# Designing a minibinder for dTDP-4-dehydrorhamnose 3,5-epimerase

The target is dTDP-4-dehydrorhamnose 3,5-epimerase, a bacterial enzyme of rhamnose biosynthesis. Its site consists of β-strands bordered by loops and helices.

Target sequence: MRIIQTNIEGLFVFENLPNFSDLRGRLFKPFSYSFFVENEDINTQIKEVWFTFSHQGVIRGMHLQIGEFACEKIVSVIQGGVQDVVLDLRKDSKTFKEVFEVTLNENENAIYIPKGCAHGYKVLRDYTITMYMATDIHSNDNDVGVKWDSFGYDWGIKNPILSTKDESLPSLEEFLKRYKI

Starting binder, 70 residues: LSLDGVEAAPINSEEQMEIIMEIAREILRAWRAGEIKEFYPQEVRRGDRRFKALIEVDPPGGEFRIRLLP

The predicted pose of the binder on its target:
Amino acid sequence: MRIIQTNIEGLFVFENLPNFSDLRGRLFKPFSYSFFVENEDINTQIKEVWFTFSHQGVIRGMHLQIGEFACEKIVSVIQGGVQDVVLDLRKDSKTFKEVFEVTLNENENAIYIPKGCAHGYKVLRDYTITMYMATDIHSNDNDVGVKWDSFGYDWGIKNPILSTKDESLPSLEEFLKRYKI
Amino acid sequence: LSLDGVEAAPINSEEQMEIIMEIAREILRAWRAGEIKEFYPQEVRRGDRRFKALIEVDPPGGEFRIRLLP
Repeated sequence: MRIIQTNIEGLFVFENLPNFSDLRGRLFKPFSYSFFVENEDINTQIKEVWFTFSHQGVIRGMHLQIGEFACEKIVSVIQGGVQDVVLDLRKDSKTFKEVFEVTLNENENAIYIPKGCAHGYKVLRDYTITMYMATDIHSNDNDVGVKWDSFGYDWGIKNPILSTKDESLPSLEEFLKRYKI
Repeated sequence: LSLDGVEAAPINSEEQMEIIMEIAREILRAWRAGEIKEFYPQEVRRGDRRFKALIEVDPPGGEFRIRLLP
């Protein structure tokens, strides 16, 4: 396994992940305590795991938690693939408002997202399953976001399938004003 | 059943992660079979150790969440 620092500080891509297979499907192991426990750049205190199930053409995001529930996330693909997108919303960052993108595929790679960055993805294949490992629990009041098409990123799709919640998210401009960033 | 704001123990061992993945595989198997159901808190034993997991399922949203209790 290999950890790659991106141009966005604290944002890493994990490559060459170890995998296990059984009769029911693959066991994906995006997190190895023995590898990460001594790495000061990786928060290993996972408190919640969640999964999403989506079909091609879905966009989820852009999401982050703020305040006392701000957290890091490891995002991986158990089945299928996504175009994963991260938007840096840390006002003092050298890469403030910059975007990082990567294709995440089953059995290949994962992304580690620092606090203060919004995350989303475009689903590339039907029956795609993503896995999130977060360093704090979900909080409805602190779960905020930025509208998918409001920060200059070209997703390469005209009519994505969105949740009602994601469709109603503020634009980047509205978000920055609302949270005084 | 919402887990909003419910305290969670850190998942800080390979054994704990394996337990979560076992639960997740059962949920995913059920969803693939079209069996949409609620999943209640589960207790898992490994030797003389006990783990209790809380599960929140949102089938319309296509999501589920798993936490370990302290």

All structures and outcomes here are computed predictions rather than measurements. Each trial mutates the incumbent, the best design so far, and is compared with it. Residues belong to the binder unless assigned to the target.

## Trial 1: p.Asn12Pro/p.Glu14Asp/p.Leu28Ala

Loop residue Asn12 and helix residue Glu14 hydrogen-bond to target Tyr33, while Leu28 rests on target Ile129. This variant is predicted to be much the weaker binder. The pose shifts, both bonds disappear, and Ile11 loses its backbone pairing with target Ile46. Proline, lacking an amide hydrogen, may disturb the loop, but no mutation is isolated.

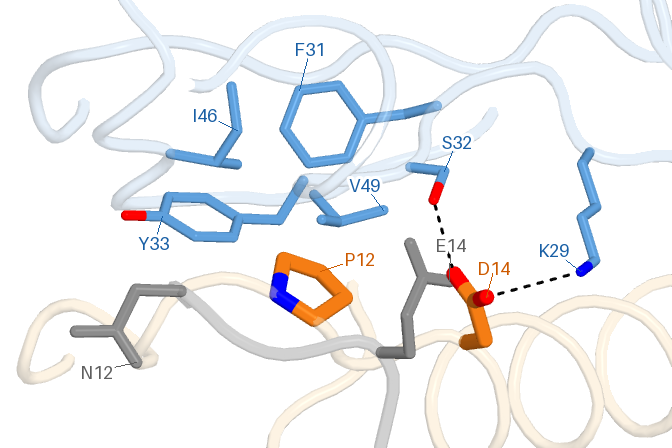
p.Glu14Asp/p.Asn12Pro near target Ser32, Tyr33 and Ile46, with old side chains gray, new ones orange and target residues blue. Dashes in these pictures mark polar contacts in a single prediction; only those that persist from model to model count as bonds in the text.

## Trial 2: p.Ile66Asn

Ile66, in the third strand, pairs its backbone with target Val49. p.Ile66Asn greatly weakens predicted binding. No reliable pose emerges. Isoleucine is hydrophobic and favors strands, so it may hold this segment in shape for pairing.

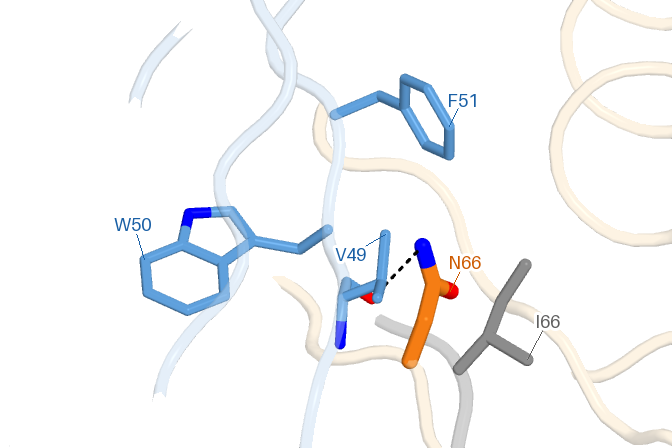
p.Ile66Asn beside target Val49, Trp50 and Phe51.

## Trial 3: p.Asp4Thr/p.Phe64Tyr/p.Ile66Tyr

Asp4 hydrogen-bonds to target Asn140, Phe64 pairs with and lies against target Phe51, and Ile66 pairs with target Val49. The mutations make modelled binding far weaker. Placement again becomes uncertain. Two tyrosines may crowd the strand, though blame cannot be assigned.

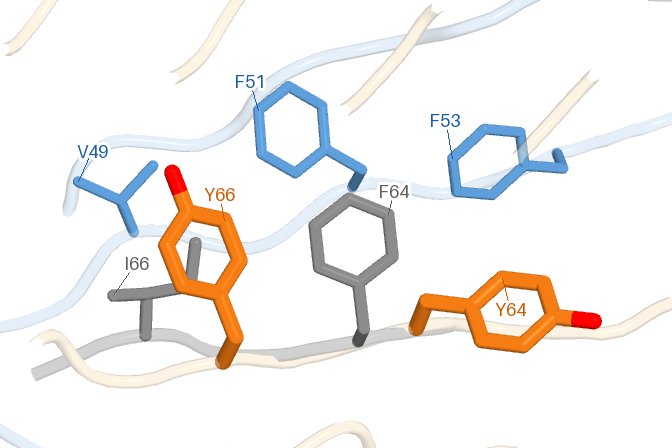
p.Phe64Tyr/p.Ile66Tyr with target Val49, Phe51 and Phe53.

## Trial 4: p.Ala9Met/p.Asn12Gln/p.Arg67Leu

Ala9 grazes target Ile46 and Lys47, Asn12 bonds to target Tyr33, and Arg67 forms a salt bridge with target Glu48. Once these mutations are made, the predicted interaction is undermined. All three replacements make only glancing contact. Leucine cannot form the salt bridge, which plausibly contributes.

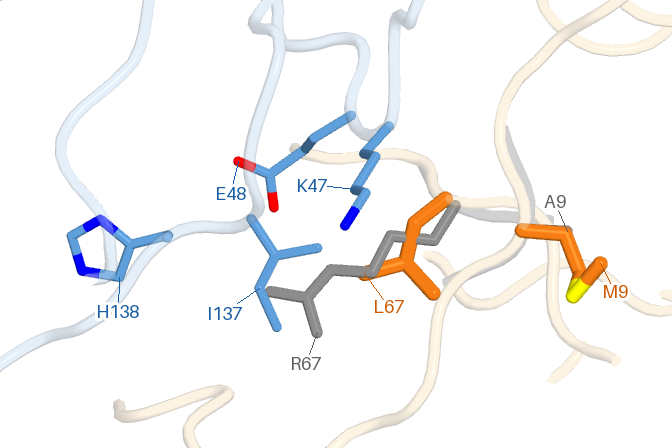
p.Arg67Leu/p.Ala9Met near target Lys47, Glu48 and Ile137.

## Trial 5: p.Ile11Trp/p.Glu63Tyr

Ile11 hydrogen-bonds through its backbone to target Tyr33 and Ile46, and Glu63 forms a salt bridge with target Arg60. The variant is expected to be the weaker binder. Trp11 keeps only the bond to target Ile46, and Tyr63 loses the bridge. Met17 and Met21 also lose contacts, suggesting that added bulk unsettles the helix.

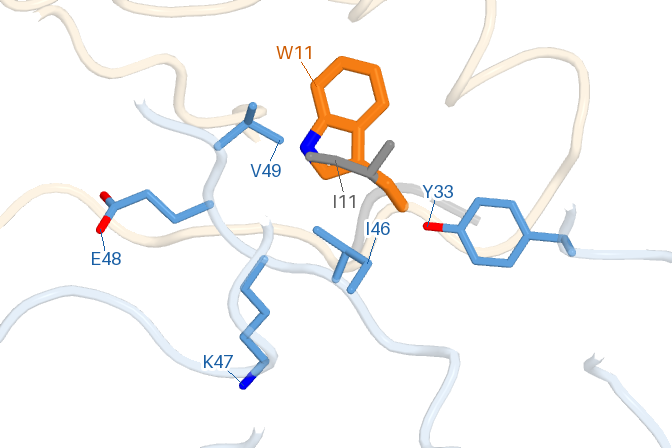
p.Ile11Trp among target Tyr33, Ile46 and Lys47.

## Trial 6: p.Gly62Leu/p.Phe64Leu

Gly62 and Phe64 pair with the backbones of target Phe53 and Phe51, respectively. p.Gly62Leu/p.Phe64Leu strengthens predicted binding and becomes the incumbent. Both pairings survive, while Met17 gains target Phe31 and Met131, and Ile20 gains target Phe51. Leu62 may stiffen the strand, or the smaller Leu64 may let the helix settle.

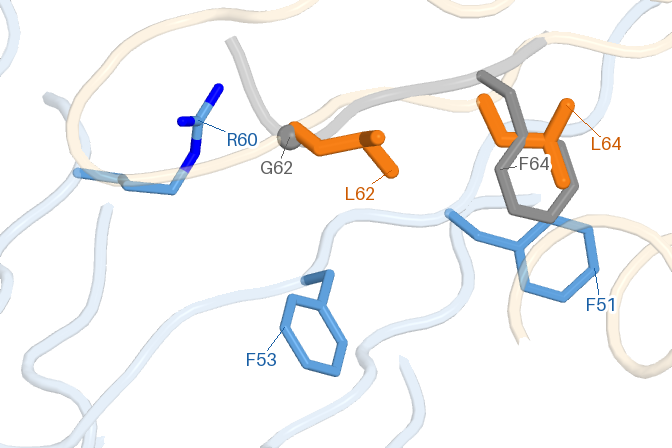
p.Phe64Leu/p.Gly62Leu against target Phe51 and Phe53.

## Trial 7: p.Ile20Met/p.Leu64Phe/p.Arg67Gly

Ile20 touches target Val49 and Phe51, Leu64 meets target Phe51, and Arg67 engages target Glu48 and Ile137. The mutations make computed binding much weaker. Phe64 retains its contacts, but Met20 loses target Phe51 and Gly67 holds nothing steadily. The missing salt bridge and poorer helix packing probably both matter.

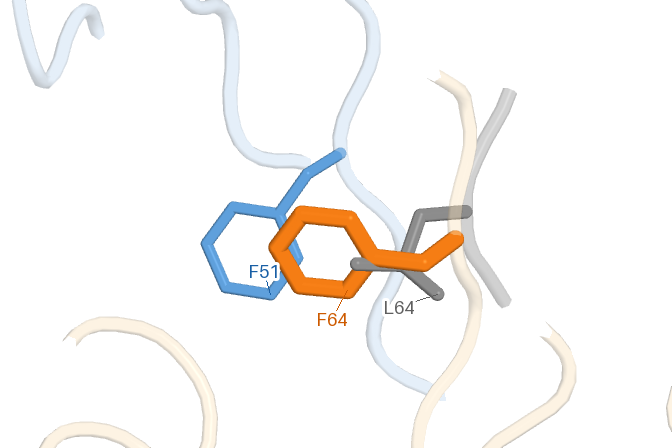
p.Leu64Phe beside target Phe51.

## Trial 8: p.Asn12Pro/p.Arg25Ala

Asn12 leans on target Tyr33, while Arg25 has no lasting partner. With both replaced, the predicted interaction is severely undermined. Neither new residue keeps a target contact. Proline is the likelier cause, since it restricts the backbone beside Ile11 and also appears in trial 1.

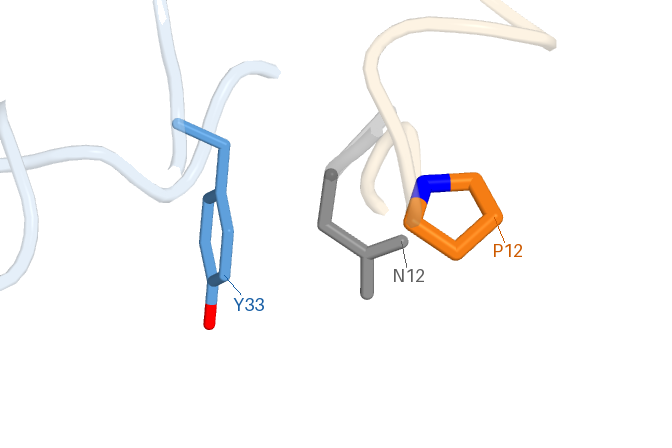
p.Asn12Pro near target Tyr33.

## Trial 9: p.Leu28Ala

Helix residue Leu28 rests on target Ile129. The p.Leu28Ala variant is predicted to be the stronger binder and is carried forward. Ala28 only brushes target Phe53 and Ile129, but Met21 gains target Phe51 and Ile78. A smaller side chain seems to let the helix seat better, a benefit perhaps masked by the other mutations in trial 1.

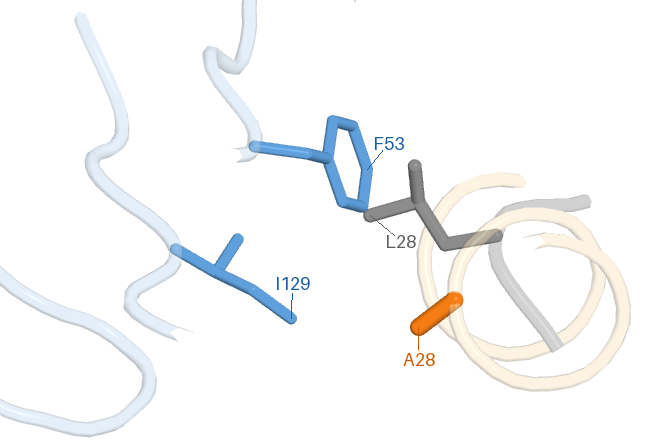
p.Leu28Ala facing target Phe53 and Ile129.

## Trial 10: p.Ala9Ser/p.Ile27Leu

Ala9 skims target Ile46 and Lys47, and Ile27 lies against target Phe53. p.Ala9Ser/p.Ile27Leu weakens modelled binding. Both positions keep their partners, so the contacts offer no explanation.

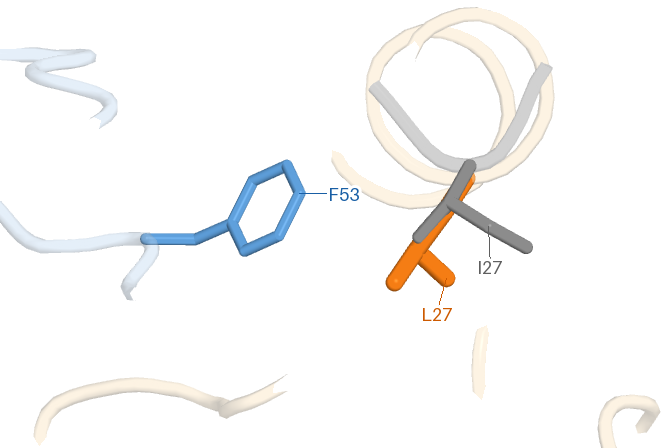
p.Ile27Leu beside target Phe53.

## Trial 11: p.Ala9Ser

Ala9, with its light touch on target Ile46 and Lys47, now changes alone. p.Ala9Ser makes predicted binding weaker. Ser9 grazes only target Lys47, a difference too small to explain much. Serine could account for trial 10, leaving the effect of Leu27 unresolved.

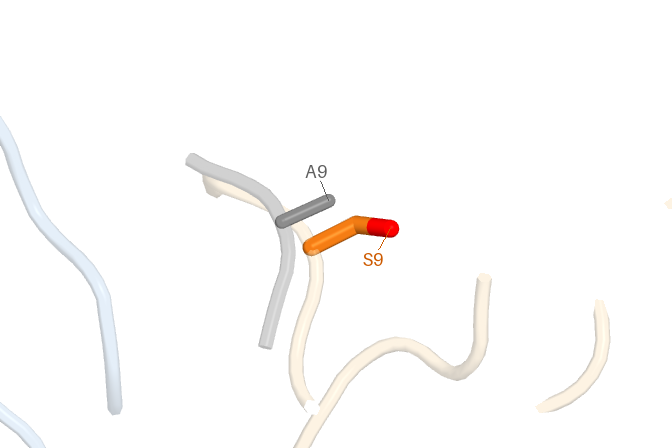
p.Ala9Ser, with no target residue close enough to draw.

## Trial 12: p.Arg25Ala/p.Ile55Thr

Arg25 brushes target Arg24 and Leu27, while Ile55, in the second strand, has no steady target contact. After both mutations, the predicted interaction is roughly preserved, and the incumbent stays. Neither replacement engages the target. Arg25 appears dispensable, which further implicates proline in trial 8.

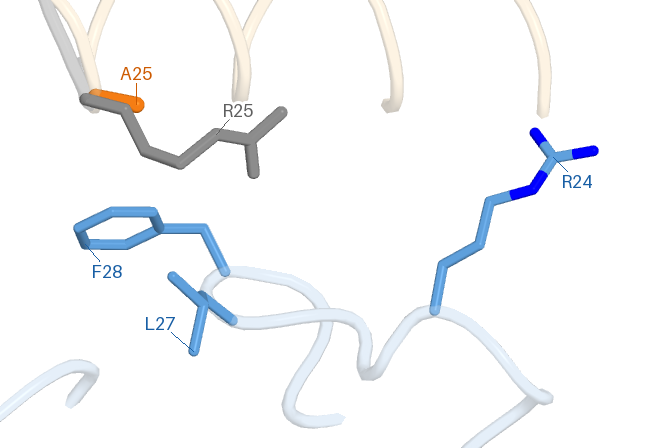
p.Arg25Ala near target Arg24, Leu27 and Phe28.

## Trial 13: p.Trp31Met/p.Ile66Asp

Helix residue Trp31 spans target Phe53, Ser54, His55 and Tyr127, and Ile66 pairs with target Val49. This variant is expected to be by far the weaker binder. It has no dependable pose, like both earlier replacements of Ile66, so the methionine cannot be judged separately.

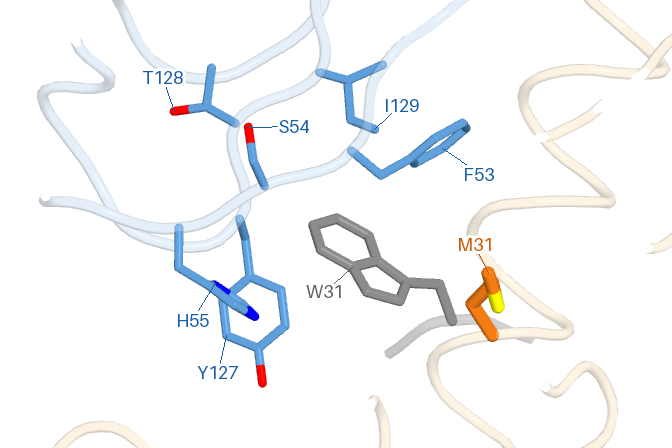
p.Trp31Met, laid onto the earlier design's pose, near target Phe53, His55 and Tyr127.

## Trial 14: p.Trp31Ile/p.Arg32Leu

Trp31 covers that same patch, and Arg32 lies against target Tyr127. p.Trp31Ile/p.Arg32Leu weakens computed binding. Ile31 reaches only target Phe53, and Leu32 scarcely meets target Tyr127. The shorter side chains apparently leave this end of the site uncovered.

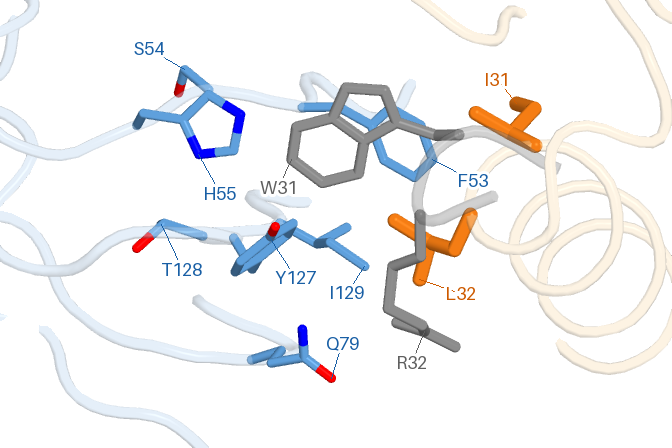
p.Trp31Ile/p.Arg32Leu near target Phe53, His55 and Tyr127.

## Trial 15: p.Asn12Asp/p.Phe39Asp/p.Pro41Met

Asn12 now grazes target Phe31, while Phe39 in a loop and Pro41 in the first strand have no steady target contacts. The mutations make predicted binding stronger, and all are carried forward. Asp12 brushes target Phe28, and the other two remain unengaged. Elsewhere, Met21 gains target Arg24 and Pro60 moves to target His55. The benefit may be indirect, as the mutated residues' contacts do not explain it.

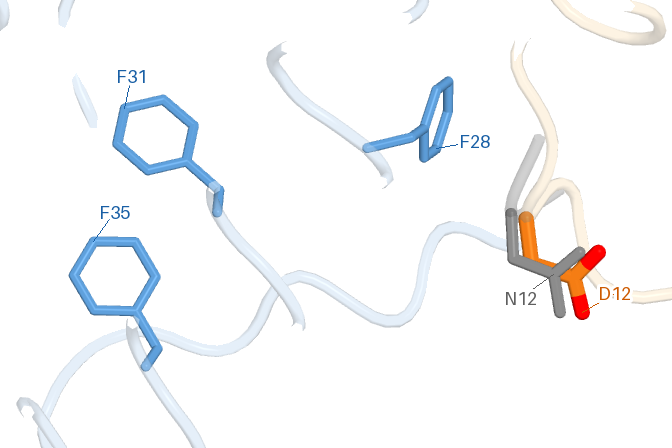
p.Asn12Asp near target Phe28, Phe31 and Phe35.

## Trial 16: p.Trp31Val

Trp31 still spans target Phe53, Ser54, His55 and Tyr127. Once p.Trp31Val is made, the modelled interaction is sharply undermined. Val31 retains only target Phe53, and Met17, Ile20 and Met21 each lose a contact. This single mutation suggests that the broad indole ring anchors the whole helix.

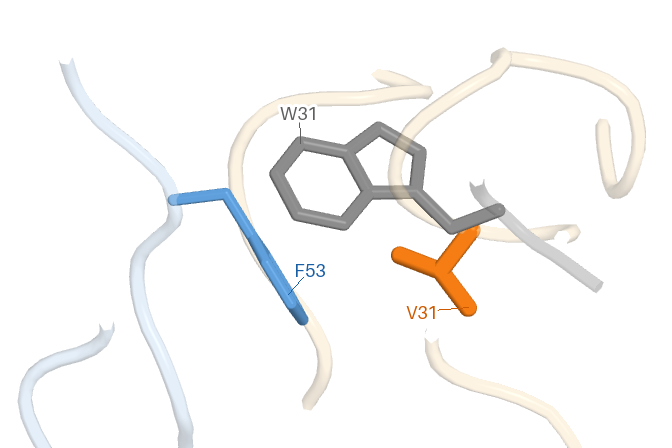
p.Trp31Val beside target Phe53, with the old binder laid onto the new pose.

## Trial 17: p.Met21Phe/p.Ala24Val/p.Leu64Val

Met21, Ala24 and Leu64 all touch target Phe51, with Met21 also reaching target Arg24, Ile78 and Met131. The variant is predicted to be neither clearly stronger nor weaker, so the incumbent stays. Phe21 and Val64 lose partners, while Val24 adds target Leu23 and Phe53. These hydrophobic exchanges may offset one another.

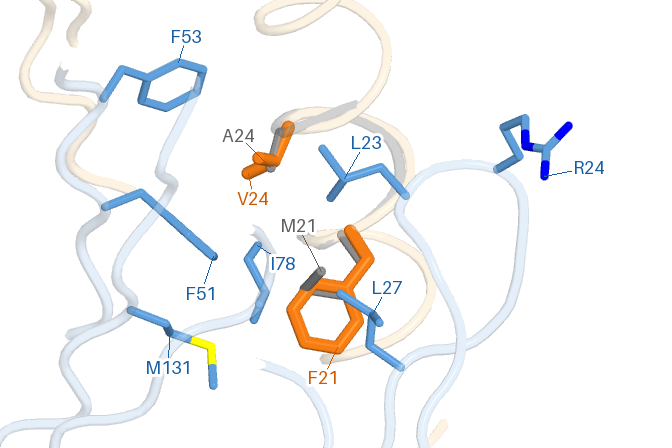
p.Met21Phe/p.Ala24Val around target Leu23, Phe51, Phe53 and Met131.

## Trial 18: p.Ala28Leu/p.Leu62Gly

Ala28 and Leu62 both sit against target Phe53, and Leu62 also pairs with its backbone. p.Ala28Leu/p.Leu62Gly greatly weakens predicted binding. The pose shifts, Leu28 moves onto target Phe51, and Gly62 loses the pairing. Both residues occur in the starting design, where the pairing holds, so renewed helix bulk and strand flexibility probably clash with the present arrangement.

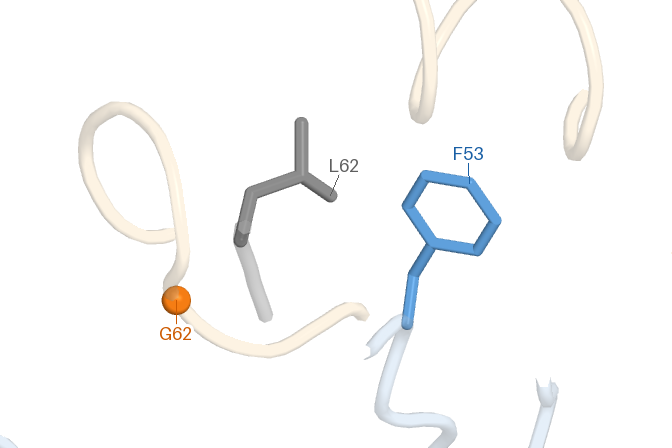
p.Leu62Gly beside target Phe53.

## The final design

The best design comes from trial 15 and carries p.Asn12Asp/p.Leu28Ala/p.Phe39Asp/p.Pro41Met/p.Gly62Leu/p.Phe64Leu. It is predicted to bind far better than the start, with a confidently modelled interface.

Final sequence: LSLDGVEAAPIDSEEQMEIIMEIAREIARAWRAGEIKEDYMQEVRRGDRRFKALIEVDPPGLELRIRLLP

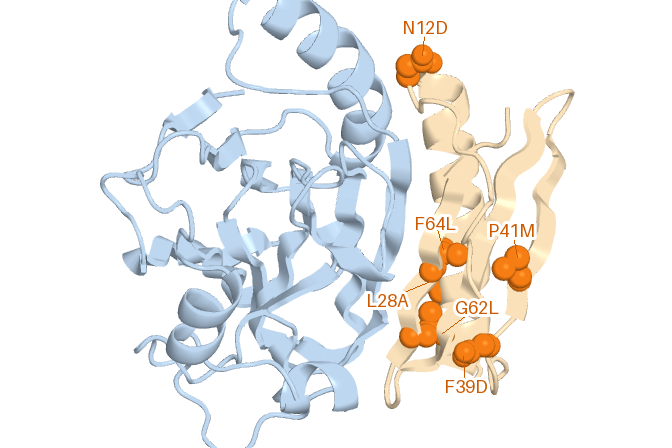
The final complex, with the target pale blue, the binder pale orange and side chains that differ from the start as orange spheres.

## What this target wants from a binder

The predictions favor a strand whose positions 62, 64 and 66 pair with target Phe53, Phe51 and Val49. They favor leucines at 62 and 64, introduced together, and isoleucine at 66. Arg65 and Arg67 supply positive charge for target Glu48, while Ile11 adds backbone pairing with target Ile46.

On the helix, they favor hydrophobic residues at 17, 20 and 21, covering target Val49, Phe51 and Met131. Position 28 does best with a small alanine, and 31 with a broad tryptophan reaching from target Phe53 to Tyr127.

They disfavor polar replacements for Ile66, smaller residues at 31 and serine at 9. Proline at 12 and loss of Arg67 also look worth avoiding, although each is tested only alongside other mutations.